Side-chain changes in a minibinder against a Bacillus DUF2187 protein

The target was a DUF2187 domain-containing protein from Bacillus.

Target sequence: MESKTMIRVNLVDGNKHVFEMTLEQFEGKVTDTDKSFRKKLYRIEDVLINPEHVTSVVQFEKKPVKVRSTRGRY

Starting binder sequence: SGERRMRDRNQMFNLRLMLFVSEIKQERAQGQGDTQRARELQALIRKLKAVLKAGKPIPESEFEALHAQRVKFH

Predicted complex (target, then binder):
Amino acid sequence: MESKTMIRVNLVDGNKHVFEMTLEQFEGKVTDTDKSFRKKLYRIEDVLINPEHVTSVVQFEKKPVKVRSTRGRY
Amino acid sequence: SGERRMRDRNQMFNLRLMLFVSEIKQERAQGQGDTQRARELQALIRKLKAVLKAGKPIPESEFEALHAQRVKFH
Repeated sequence: MESKTMIRVNLVDGNKHVFEMTLEQFEGKVTDTDKSFRKKLYRIEDVLINPEHVTSVVQFEKKPVKVRSTRGRY
Repeated sequence: SGERRMRDRNQMFNLRLMLFVSEIKQERAQGQGDTQRARELQALIRKLKAVLKAGKPIPESEFEALHAQRVKFH
């Protein structure tokens, strides 16, 4: 079963941003080569994220809806 | 298993993020003369550094306790 790898960036105000990427890909956007986090705002796609406002980043898998009926094949 | 490795990776990334944000907040508290807040943040920073130095996952209850402590300073 194929799934999409997603991350959710949770913010302190209860808002969140969801991106289609792995945690490793997100890490690559927000750290330097020594794996230290960059002390600045992060631009991820069209969103600007203040790291001080981030409470957690969680990778999860989003599964496609399975079609189990042969009648619906088209 | 791959699920445990993913949970462990999520946990370790978020511990590193907690440390990064806590260090920023501690530096700010020091600059503002908020010595009680700076002291509390330094204690959290010491805990996070110790966990990260050990380099292994911690029980979820301990992780949630550290997360709750960090959110308190927002």

All complexes were modelled and all binding outcomes predicted from them, so nothing here was measured.

Changing binder arginine 28 to glutamate had essentially no effect on predicted binding. This first-helix arginine had formed a salt bridge with target Glu52, whereas glutamate put like charges side by side. Binder Met6 also gained contact with target Phe60 and Glu61. The salt bridge seemed dispensable, and the starting design remained the running best.

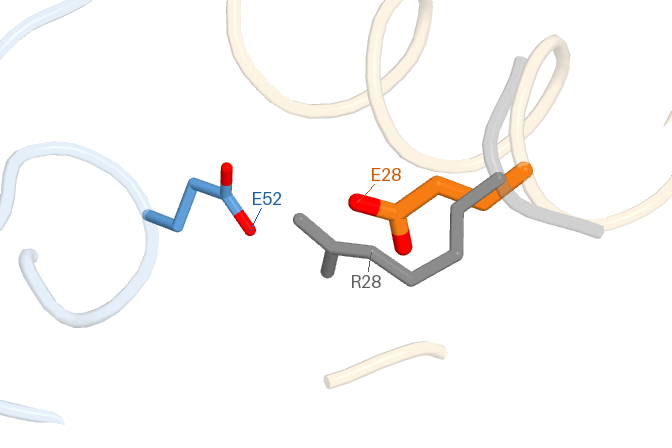
Binder arginine 28 to glutamate beside target Glu52, with the old side chain gray, the new one orange and target residues blue. The close-ups each come from a single predicted structure, whose polar contacts are dashed; only those that persist from model to model count as bonds in the text.

The predicted consequence of changing binder phenylalanine 20 to valine was weakened binding. From the first helix, the ring had rested against target Phe37, Lys39 and Pro51; valine no longer reached Pro51. The smaller side chain probably covered this surface less well. Although binder Arg70 gained a hydrogen bond to the backbone of target Thr55, the variant was dropped.

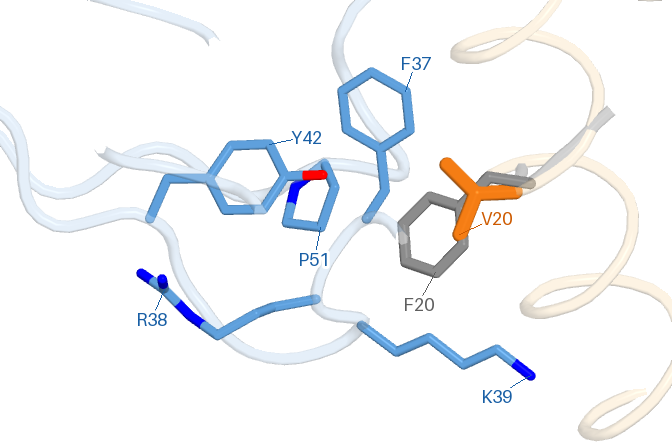
Binder phenylalanine 20 to valine, with target Phe37, Arg38, Lys39, Tyr42 and Pro51.

For binder arginine 46 to lysine, the models suggested no real difference in affinity. Neither side chain made lasting contact with the target from this second-helix position, and the positive charge was conserved. The change was not kept.

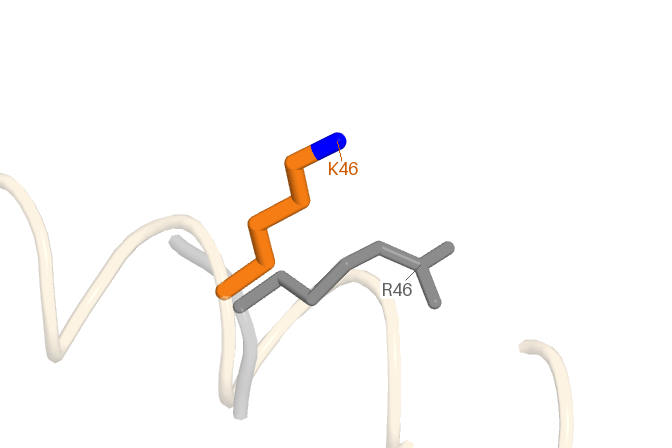
Binder arginine 46 to lysine, with no target residue near enough to draw.

In predicted binding, the variant changing binder alanine 65 to glutamate was about unchanged. This third-helix position had no persistent target contact before or after, so the added charge presumably faced solvent. Ala65 stayed.

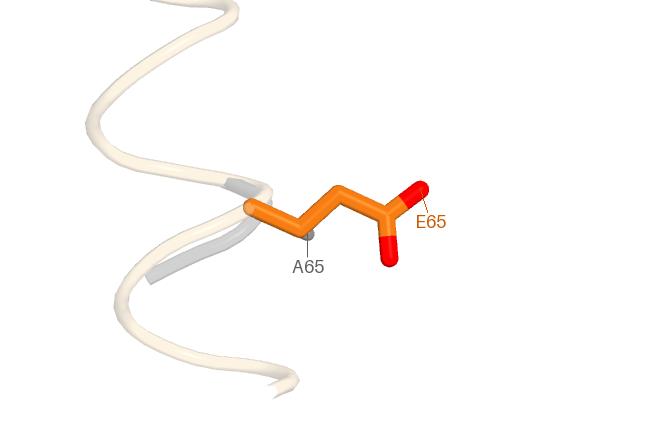
Binder alanine 65 to glutamate, with no target residue close enough to show.

Changing binder leucine 17 to phenylalanine improved predicted binding. In the first helix, leucine had touched target Phe37 and Val54; the ring kept these and also reached Tyr42 and Pro51, probably filling this aromatic, nonpolar patch more completely. Elsewhere, binder Met6 picked up target Phe60 and Glu61, and binder Arg70 gained a hydrogen bond to the backbone of target Glu52. This variant became the running best.

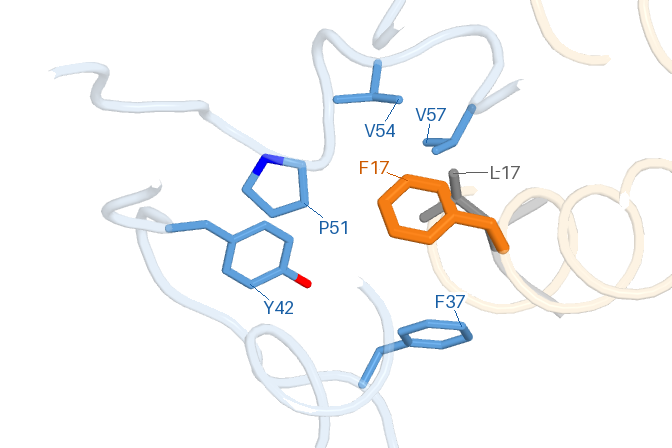
Binder leucine 17 to phenylalanine, with target Phe37, Tyr42, Pro51, Val54 and Val57.

The computed result of changing binder phenylalanine 17 to glutamine was weaker binding. Glutamine still touched target Phe37 and Val54 and hydrogen-bonded to the Val54 backbone, but it gave up Tyr42 and Pro51. Binder Ile24 also lost target Lys39, and binder Val71 lost target Thr55. A polar bond apparently could not replace the ring's packing, and Phe17 was retained.

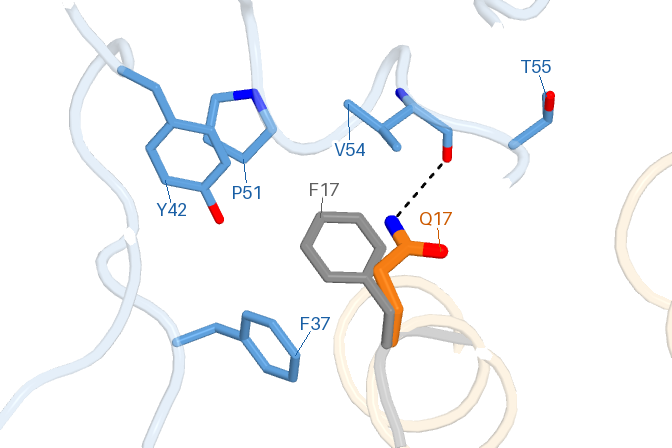
Binder phenylalanine 17 to glutamine, with target Phe37, Tyr42, Pro51, Val54 and Thr55.

Judging from the models, changing binder isoleucine 24 to glutamate probably made no real difference to affinity. This first-helix isoleucine had lain against target Lys39 and Glu52. Glutamate formed a salt bridge with Lys39 but sat near the negative Glu52, and binder Arg16 lost its hydrogen bond to the backbone of target Lys35. Gains and losses may have cancelled, and the running best stood.

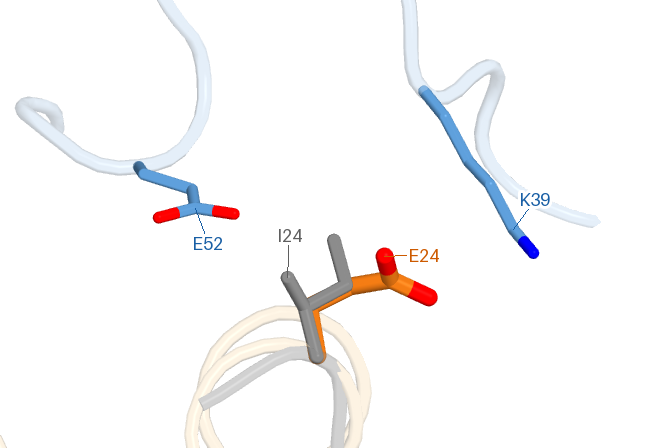
Binder isoleucine 24 to glutamate, with target Lys39 and Glu52.

In modelled binding, the variant changing binder phenylalanine 13 to valine was severely impaired. The first-helix ring had nestled among target Leu23, Phe26, Glu27, Phe37 and Val57. With valine, the binder could not be placed reliably on the target, so no new contacts could be described. This suggested that a large side chain here anchored the interface, and the variant was discarded.

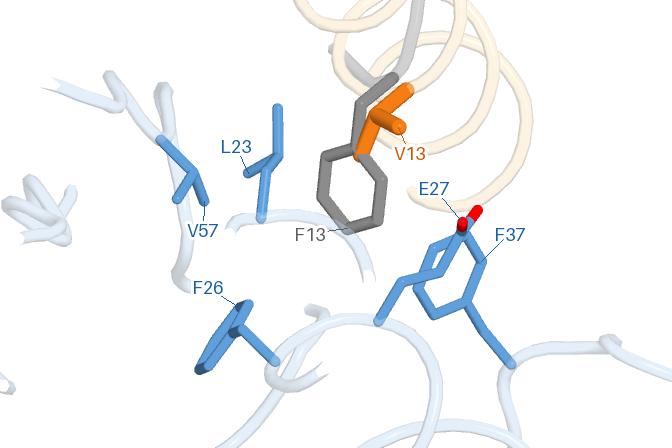
Binder phenylalanine 13 to valine, with target Leu23, Phe26, Glu27, Phe37 and Val57.

Changing binder phenylalanine 20 to isoleucine weakened predicted binding. In the running best, the ring spanned target Phe37, Arg38, Lys39 and Pro51, whereas isoleucine met only Phe37. Other packing shifted too: target Phe26 touched binder Phe17 instead of Phe13, and binder Met6 lost target Phe60 and Glu61. As with valine, being nonpolar seemed insufficient without the breadth of a ring, and Phe20 stayed.

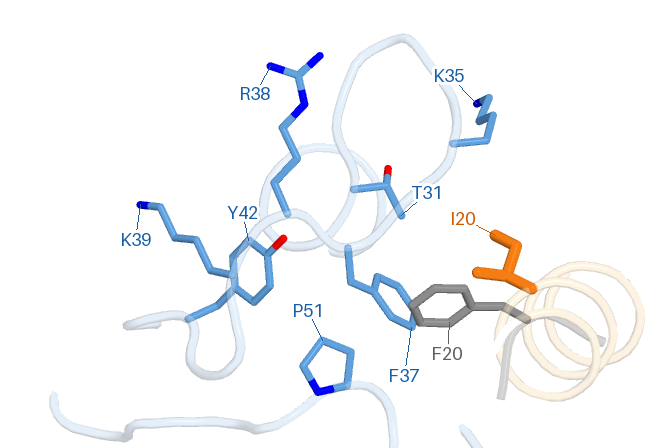
Binder phenylalanine 20 to isoleucine, with target residues including Phe37, Arg38, Lys39 and Pro51.

The predicted consequence of changing binder phenylalanine 13 to tryptophan was preserved binding. The larger ring kept the same target neighbours and added a hydrogen bond to target Glu27, while binder Phe20 lost contact with target Pro51. The site appeared to accept either aromatic residue, and the running best kept Phe13.

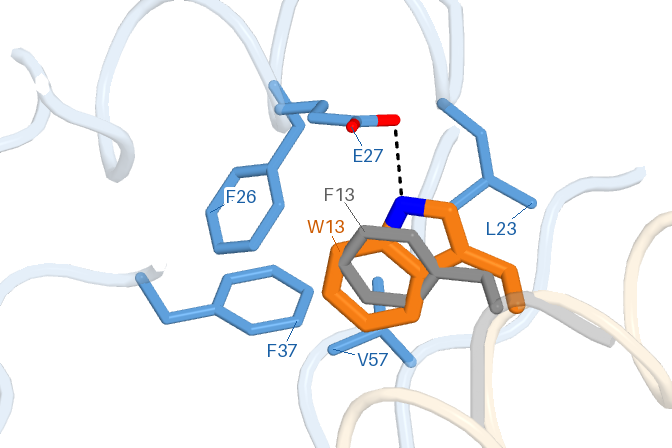
Binder phenylalanine 13 to tryptophan, with target Leu23, Phe26, Glu27, Phe37 and Val57.

For binder arginine 28 to glutamine, the prediction pointed to no real difference in affinity. A neutral hydrogen bond replaced the salt bridge to target Glu52, again suggesting that charge mattered little here. The change was not carried forward.

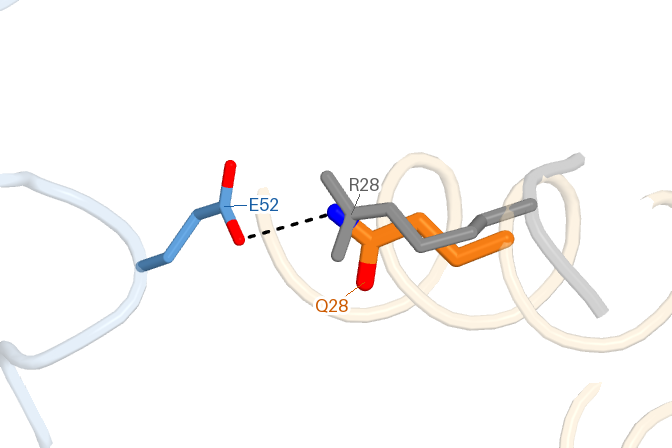
Binder arginine 28 to glutamine, with target Glu52.

In computed binding, the variant changing binder phenylalanine 17 to valine was greatly impaired. Valine touched target Phe37 and Val54 but fell short of Tyr42 and Pro51. Among other shifts, binder Arg70 lost its bond to the backbone of target Glu52. Glutamine had lost similar contacts at less cost, so these alone did not explain the size of the drop; valine's short reach and poor helix-forming tendency may have contributed. The running best was unchanged.

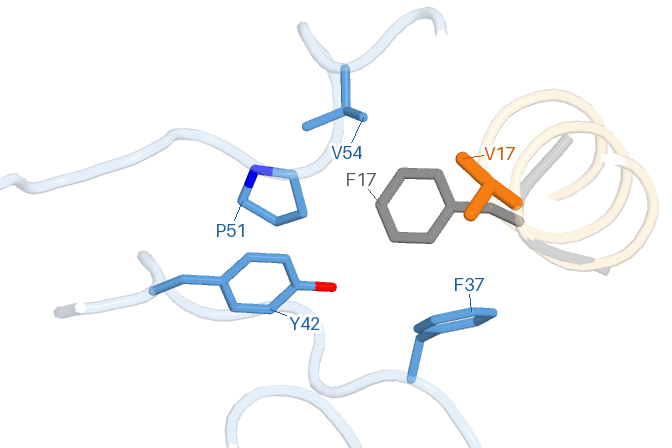
Binder phenylalanine 17 to valine, with target Phe37, Tyr42, Pro51 and Val54.

Changing binder arginine 9 to methionine improved predicted binding. This first-helix arginine had formed a salt bridge with target Glu24 in the starting design, but in the running best it only grazed target Leu23 and Gln59. Methionine settled against both, probably because a flexible, uncharged side chain was easier to bury beside leucine. This variant, carrying Met9 and Phe17, became the running best.

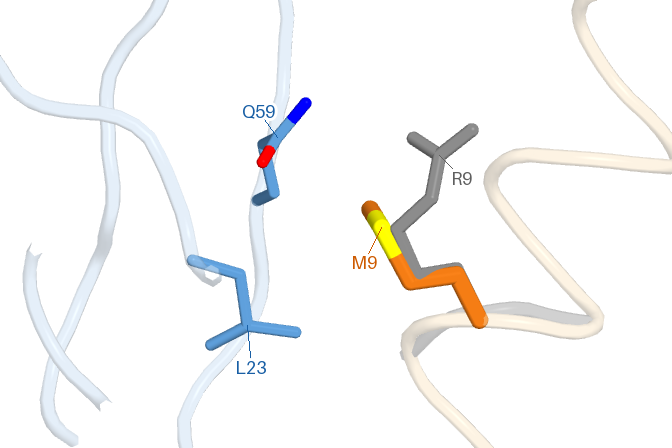
Binder arginine 9 to methionine, with target Leu23 and Gln59.

The modelled result of changing binder phenylalanine 17 back to leucine was weakened binding. Leucine kept target Phe37 and Val54 but lost Tyr42 and Pro51, and binder His67 and Val71 stopped packing against target Thr55. The ring evidently still mattered with Met9 present, so it was kept.

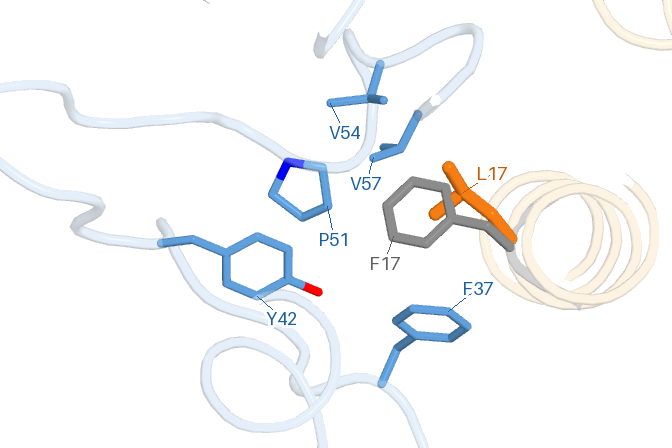
Binder phenylalanine 17 to leucine, with target Phe37, Tyr42, Pro51, Val54 and Val57.

Going by the models, changing binder arginine 28 to histidine probably left affinity much the same. The salt bridge with target Glu52 disappeared, and histidine found no stable partner on the target. Exposed ion pairs often contribute little because water competes for both charges, which could explain all the results at this position. Arg28 remained.

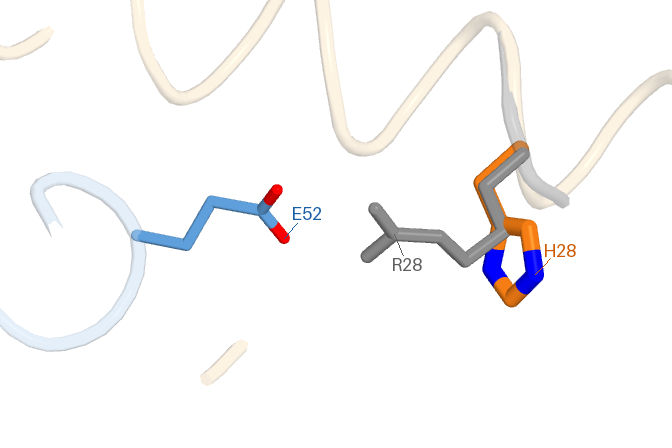
Binder arginine 28 to histidine, with target Glu52.

In predicted binding, the variant changing binder phenylalanine 20 to isoleucine, now alongside Met9, was impaired. Isoleucine touched target Lys35 and Phe37 but lost Arg38, Lys39 and Pro51, while binder Phe13 lost target Phe26 and Phe37. Removing the ring again seemed to disturb packing along the helix, and the change was rejected.

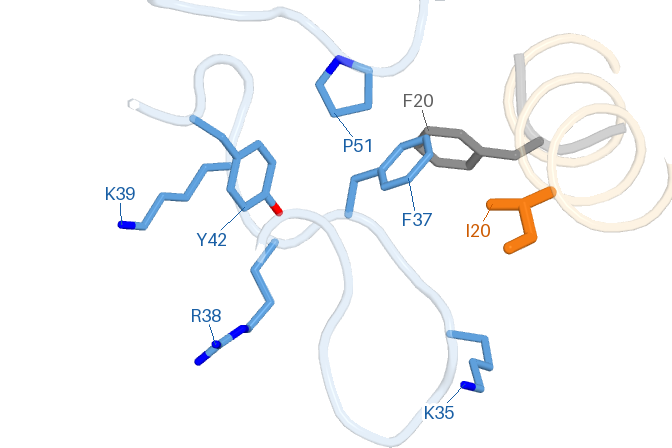
Binder phenylalanine 20 to isoleucine, with target Lys35, Phe37, Arg38, Lys39, Tyr42 and Pro51.

The best design overall combined leucine 17 to phenylalanine with arginine 9 to methionine. It was predicted to bind far better than the starting design, and its interface was modelled with confidence.

Final binder sequence: SGERRMRDMNQMFNLRFMLFVSEIKQERAQGQGDTQRARELQALIRKLKAVLKAGKPIPESEFEALHAQRVKFH

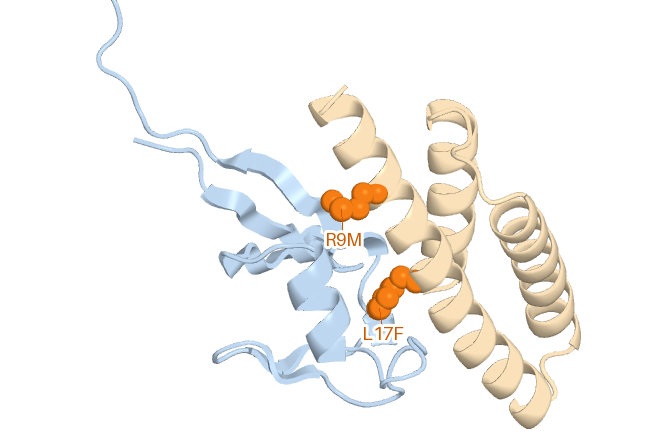
The whole final complex, with the target pale blue, the binder pale orange and the changed binder side chains, Met9 and Phe17, as orange spheres.

Against this target, the predictions favored a row of aromatic side chains along the binder's first helix. Position 13 needed a large ring, phenylalanine or tryptophan, against target Leu23, Phe26, Glu27, Phe37 and Val57. Binder Phe17 reached beyond target Phe37 and Val54 to Tyr42 and Pro51, and binder Phe20 covered target Phe37 through Lys39 and Pro51. At binder position 9, methionine was favored over arginine beside target Leu23 and Gln59. Binder Asn10, Asn14, Arg16, His67 and Arg70 made hydrogen bonds to the target backbone, though their importance went untested.

The predictions were largely indifferent to the changes tried at binder positions 24, 28, 46 and 65, including those that made or broke salt bridges. What they advised against was replacing the rings at binder positions 13, 17 and 20 with smaller aliphatic side chains, above all valine at 13 or 17, or putting polar glutamine at 17.